# Fitting a minibinder to DinB

How can a small helical protein cover a surface that mixes oily side chains with histidines and a charged glutamate? Hydrophobic groups favor burial, while polar groups that lose their water need new partners. That is the problem posed by this site on damage-inducible protein DinB from Bacteroidota.

Target sequence: MSIKESLIIEMQRETDNTKRLLERLNQDHWTWKPHEKSISAGALAKHIVELQSWLPNALEGDSFNYATDYQPNPSATFEELIQILEAGLAKNIEFANSKSDEFWFDEWTFKYGEHVIGVMQKMGAYRFVITNHLIHHRGQLSVYLRLLDIPVPGIYGPSADETM

Starting binder, 82 residues: GYRILTEEELDELIDKFVDFRDGGLSKDEFIDIFKDYLGDDILDDYGLDDDFVRSLSRDELFFYFMMILMDYIYLFEQNKNQ

A model of the two together, with the target as the first chain:
Amino acid sequence: MSIKESLIIEMQRETDNTKRLLERLNQDHWTWKPHEKSISAGALAKHIVELQSWLPNALEGDSFNYATDYQPNPSATFEELIQILEAGLAKNIEFANSKSDEFWFDEWTFKYGEHVIGVMQKMGAYRFVITNHLIHHRGQLSVYLRLLDIPVPGIYGPSADETM
Amino acid sequence: GYRILTEEELDELIDKFVDFRDGGLSKDEFIDIFKDYLGDDILDDYGLDDDFVRSLSRDELFFYFMMILMDYIYLFEQNKNQ
Repeated sequence: MSIKESLIIEMQRETDNTKRLLERLNQDHWTWKPHEKSISAGALAKHIVELQSWLPNALEGDSFNYATDYQPNPSATFEELIQILEAGLAKNIEFANSKSDEFWFDEWTFKYGEHVIGVMQKMGAYRFVITNHLIHHRGQLSVYLRLLDIPVPGIYGPSADETM
Repeated sequence: GYRILTEEELDELIDKFVDFRDGGLSKDEFIDIFKDYLGDDILDDYGLDDDFVRSLSRDELFFYFMMILMDYIYLFEQNKNQ
């Protein structure tokens, strides 16, 4: 199995899991927070979707400067976020298909303004900066569903509300 | 919890992150600095146990805390033009 084949399987499965969570929220939840110091459900969902969509733009070049290269997602609805998520999956699959296995071992530099934050392989950026980071925040979103008394979908196994 | 850092606070936090990356801080110093800037509850907000975090290798700690740093960069950038 090539690197691209493995990543595309993961991208499809993880996007389906993210979509299943986002579909449970309605627009009334957008500004809801579990605590005054917490990020809102809308802001959290937006961040999750941005992480998924970040892949081609962040990894196409040899570096990414968060201070100048980041373009905020203007979405204000969960419906728009789901549309962006689905389009982003298609773009991520196209991106992965266009790359050799060697691409993922290329050096990548993460910057903020004049600061070099870190240097890693593109696979490391895909794994840690984007994918694991997204999954962490998606875990937070599943807790938001529980606190809102919304049935939680089974992700990587059953939940109290859903068998797999 | 999440708060929006000032530009000065963010710049100082990134400087400490870079200093840790370059070997200028111990793991314990780095963790304590993040708590000073982001609050004593920052690890709990990420589901991270204090003893677990202090047991990590430097490379493991670097990647866990990069996730935290990225979130505060994200918050700063989302609110920069409001």

All structures and binding outcomes here are computed, not measured. Each design makes one change to the reference, the best binder so far, which at first is the starting sequence.

## Helix 5 and the neighboring helices

Is the E77D design predicted to bind less or more avidly than the reference?

Result: Less avidly. Binder E77, in helix 5, rests against target Y70 and hydrogen-bonds to target Y112. Aspartate keeps that bond but loses the packing, probably because it is a carbon shorter. A new hydrogen bond from binder Y74 to target E50 does not compensate.

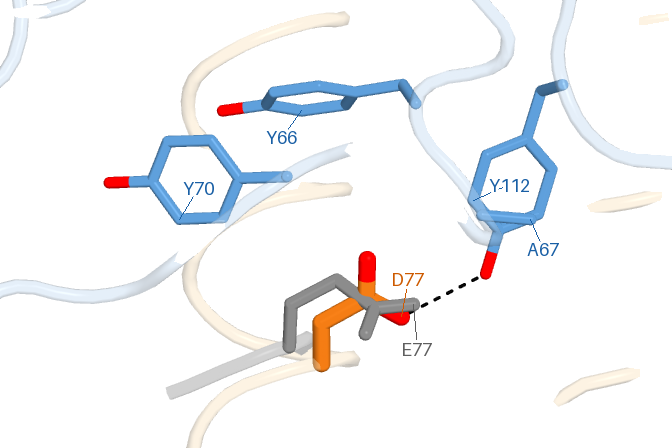
E77D beside target Y66, A67, Y70 and Y112, with the old side chain gray, the new one orange and target residues blue. These views use one predicted model apiece and draw its polar contacts as dashes; the text counts only contacts that most of the models share.

After I73M, does predicted binding go down?

Result: No, it goes up. In helix 5, isoleucine lies against target Y66 and Y112, and methionine reaches target F110 as well. Its flexible, unbranched chain seems to fit better among these rings. Binder M66 also gains contact with target I117, and binder E77 with target Y66. I73M enters the reference.

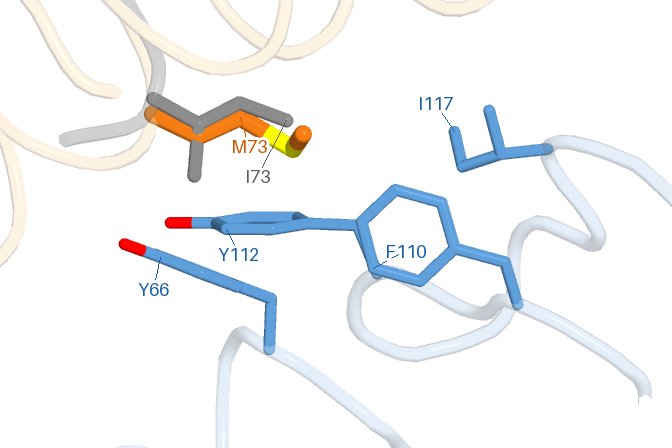
I73M among target Y66, F110, Y112 and I117.

Is F52Y predicted to make a stronger binder?

Result: No, it binds about as well. Neither ring at this helix 4 position makes lasting contact with the target, so the added hydroxyl has little to offer. The reference keeps F52.

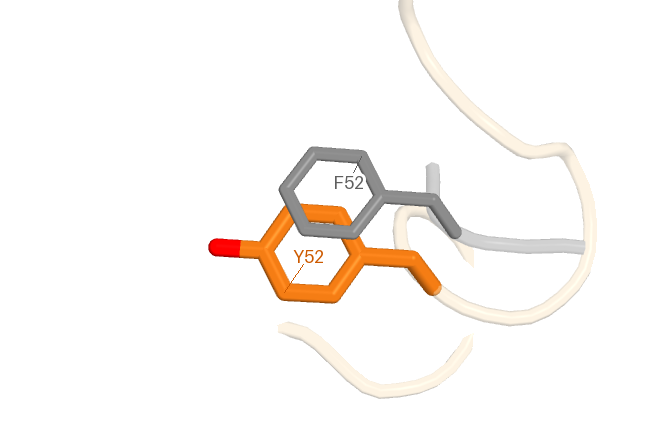
F52Y, with no target residue near enough to draw.

Is the L10K design expected to bind less or more avidly?

Result: Far less avidly. Binder L10, in helix 1, leans on target Y112. With lysine, the complex can no longer be modelled reliably. A charge is probably a poor substitute for leucine's oily surface here.

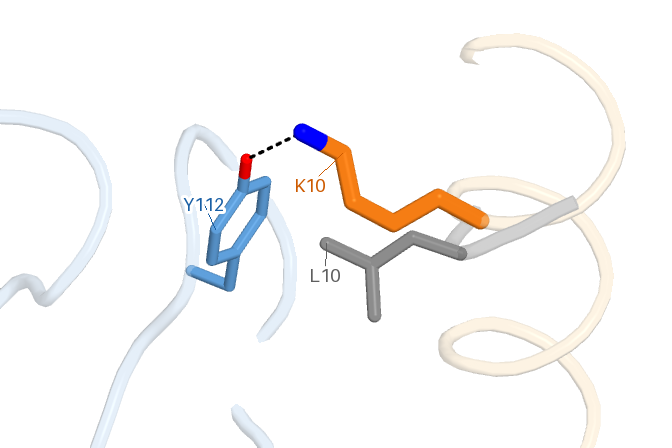
L10K beside target Y112.

With L69Y, does predicted binding fall?

Result: Yes, sharply. Binder L69, in helix 5, only grazes target I117, yet tyrosine leaves the binder without a dependable placement. That light contact explains little, though the ring may crowd the binder's own helices.

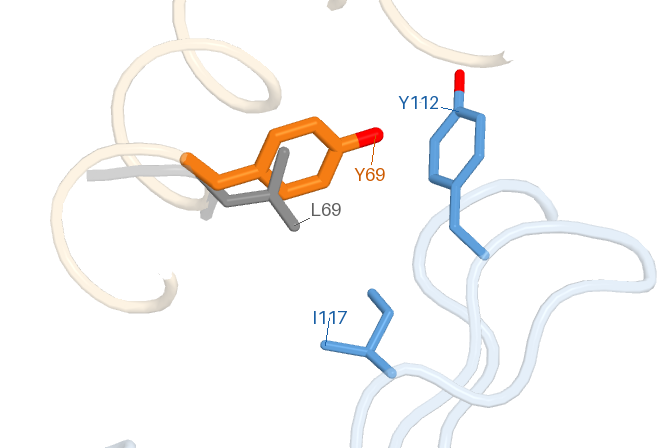
L69Y near target Y112 and I117.

Does M73Y give a stronger binder in the prediction?

Result: No, a much weaker one. Binder M73 nestles among target Y66, F110 and Y112, whereas tyrosine yields no trustworthy binding arrangement. The space that accepts isoleucine and favors methionine may be too tight for a rigid ring.

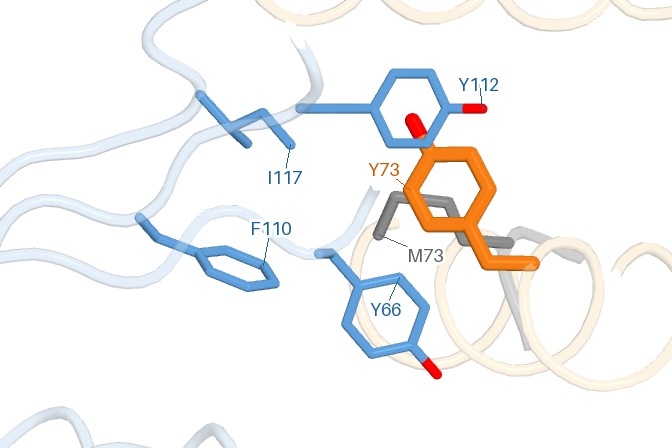
M73Y among target Y66, F110, Y112 and I117.

## The face around target H47

Is the Y74R design predicted to bind less or more avidly?

Result: More avidly. Binder Y74, in helix 5, sits against target H47 and Y70. Arginine keeps these contacts, hydrogen-bonds to both residues, touches target Y66 and forms a salt bridge with target E50. Its long stem and charged tip appear to serve the rings and the acid at once. Nearby, binder Q78 gains contact with target Y70, and binder E77 trades target Y66 for A67. Y74R joins I73M in the reference.

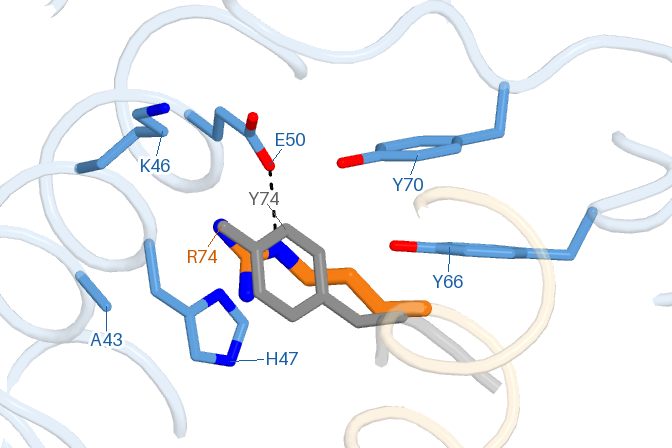
Y74R with target A43, K46, H47, E50, Y66 and Y70.

## The flanks of the interface

After F63Y, does computed binding weaken?

Result: No, it stays about level. Either ring at this helix 5 position covers target M120 and F128, which suggests that the hydroxyl is tolerated but adds little. F63 stays.

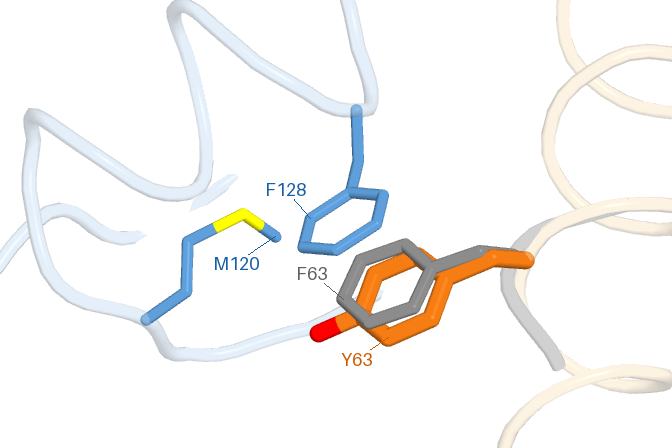
F63Y beside target M120 and F128.

Is D15E expected to make a stronger binder?

Result: No, it binds about as well. Both acids at this helix 1 position merely brush target H115, so the extra length finds no firmer partner. D15 stays.

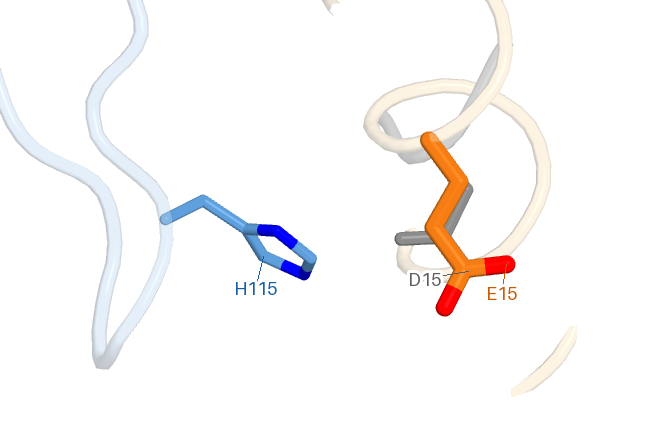
D15E near target H115.

Does the L48I design bind less or more avidly in the model?

Result: Far less avidly. Binder L48, in a loop, has a faint contact with target H136 that isoleucine loses. The binder also loses the backbone hydrogen bond from D45 to target Q140, and the contacts of F17 with target I117 and M66 with target M120, though it gains others. Branching next to the backbone may reshape the loop and shift the binder's seating.

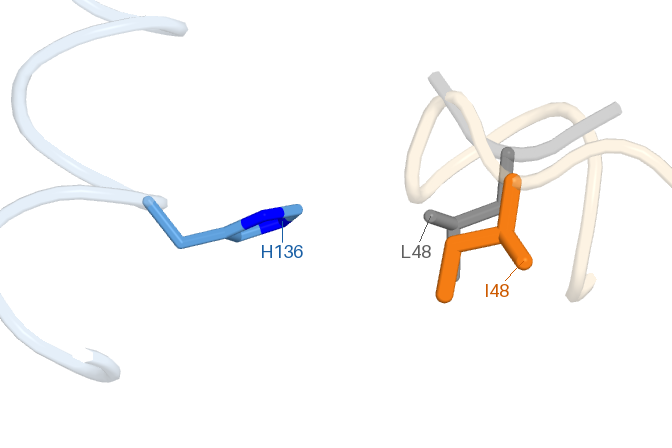
L48I near target H136.

With N81H, does predicted binding drop?

Result: No, it holds about level. Neither side chain in the binder's tail engages the target consistently, which probably explains the indifference. N81 stays.

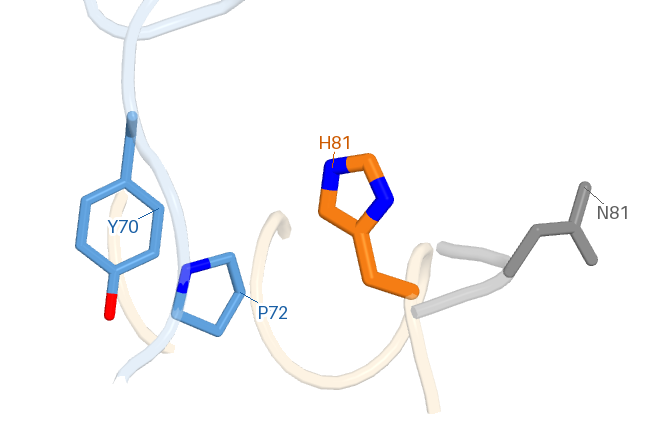
N81H near target Y70 and P72.

Is the D45E design predicted to be a stronger binder?

Result: No, it is about equal. This helix 3 residue hydrogen-bonds to target Q140 through its backbone, which either acid can do. A new salt bridge between binder D41 and target K37 brings no clear gain, and D45 stays.

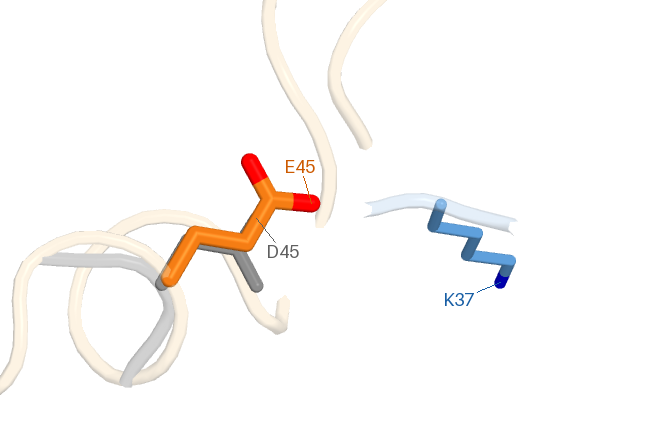
D45E near target K37.

## Helices 1 and 5 and the tail

Is the M67L design expected to bind less or more avidly?

Result: Far less avidly. Binder M67, in helix 5, presses against target H133 and H136. Leucine loses H136 and only skims target F128, V129 and H133. Although similarly hydrophobic, it is shorter and branched, and apparently cannot follow methionine's path along the histidines.

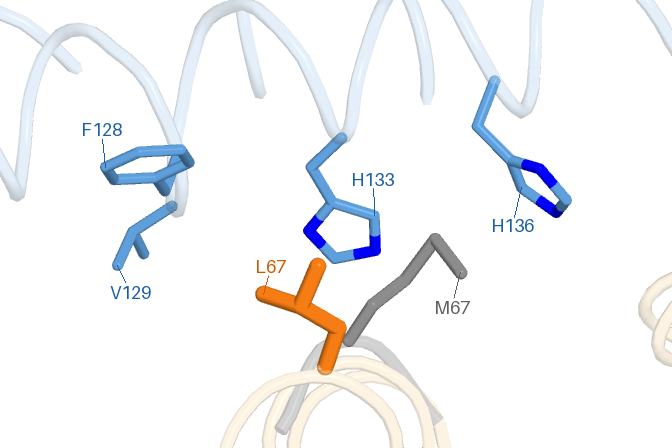
M67L with target F128, V129, H133 and H136.

After F17V, does predicted binding go down?

Result: Yes, it does. Binder F17, in helix 1, covers target I117, which the smaller valine hardly reaches. Binder I14 picks up contact with I117, but this seems not to replace the ring's broad surface.

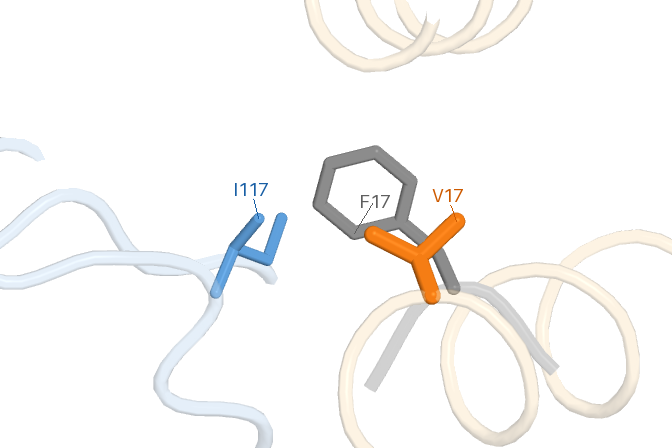
F17V beside target I117.

Does I14P make a stronger binder in the model?

Result: No, a far weaker one. Binder I14 rests on target Y112 and H115, while proline keeps H115 and exchanges Y112 for I117. Proline also lacks the backbone NH that holds a helix together, so it may distort helix 1. New hydrogen bonds from binder D11 and D15 to target H115 do not offset the loss.

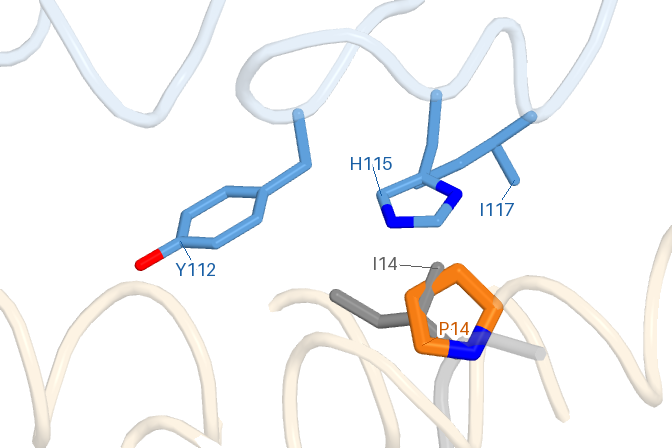
I14P with target Y112, H115 and I117.

Is the M66Y design predicted to bind less or more avidly?

Result: Less avidly. Binder M66, in helix 5, meets target F110, I117 and M120. Tyrosine keeps them and adds target V129, but binder M73 loses target Y66 and I117 while gaining F110. That shift also occurs with the neutral N81H and D45E, so it is an unconvincing cause. The bulky ring and polar hydroxyl may simply suit this oily patch less well.

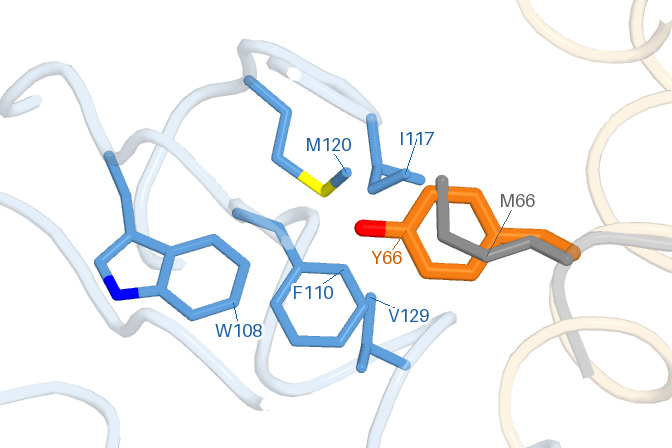
M66Y with target W108, F110, I117, M120 and V129.

With K80V, does computed binding fall?

Result: Yes, steeply. Binder K80, in the tail, makes a glancing contact with target A67, and valine makes no lasting one. Target I117 also swaps binder F17 for F62. These small differences do not explain so large a fall.

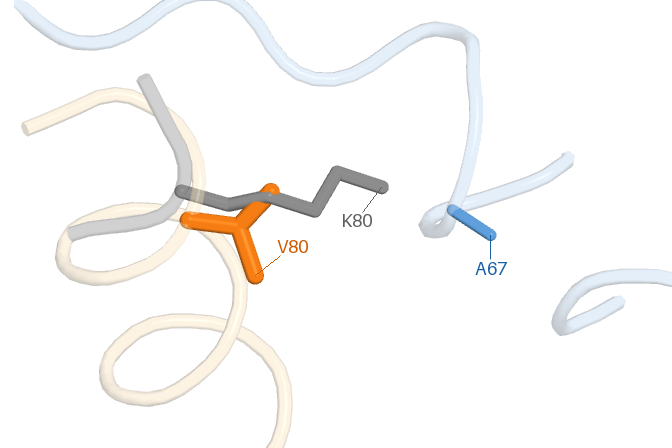
K80V near target A67.

Is D11E predicted to give a stronger binder?

Result: No, it binds about as well. Either acid at this helix 1 position hydrogen-bonds to target H115, so length seems to matter little. D11 stays.

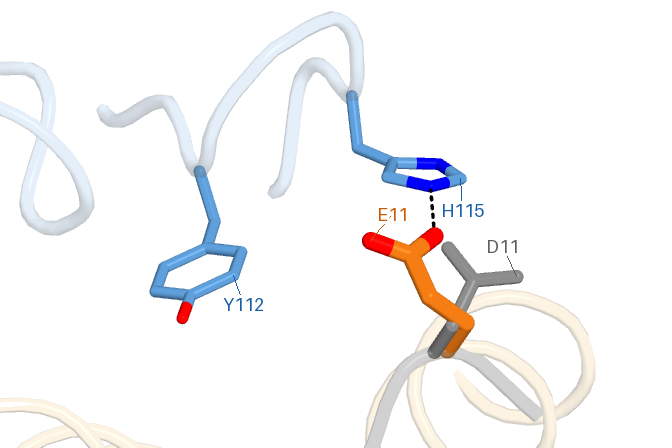
D11E with target Y112 and H115.

## The whole interface

The best design is I73M+Y74R. It is predicted to bind far better than the starting binder, with a confidently modelled interface.

Its sequence: GYRILTEEELDELIDKFVDFRDGGLSKDEFIDIFKDYLGDDILDDYGLDDDFVRSLSRDELFFYFMMILMDYMRLFEQNKNQ

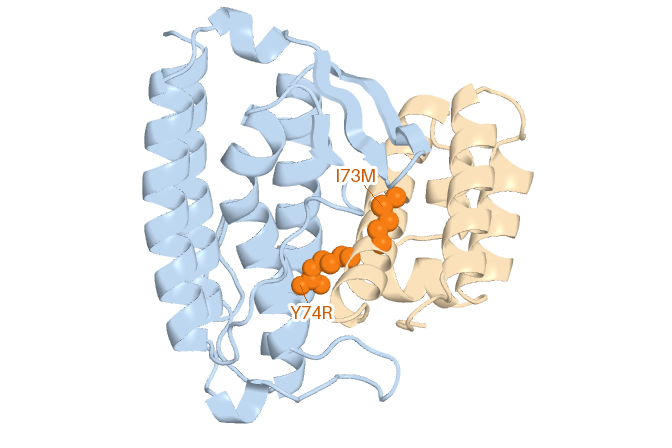
The final complex, with the target pale blue, the binder pale orange and the changed side chains as orange spheres.

The predictions favor an interface carried by binder helix 5. They prefer flexible methionines at 66, against the target's oily patch, at 67, along its histidines, and at 73, among its aromatic rings. Position 74 favors arginine, which reaches target E50, and 77 favors glutamate long enough to span target Y70 and Y112. Binder M70, among hydrophobic target residues, and D71, hydrogen-bonded to target H47, H133 and H137, look central too, although neither is varied here.

In helix 1, the models favor hydrophobic L10, I14 and F17 against the target strands bearing Y112, H115 and I117. They accept either acid at binder positions 11, 15 and 45, and either phenylalanine or tyrosine at 52 and 63.

The predictions argue against tyrosine at binder positions 66, 69 and 73, shorter side chains at 17, 67 and 77, lysine at 10 and proline at 14. They also favor keeping binder L48 and K80, a reminder that a residue with little target contact is not necessarily free to change.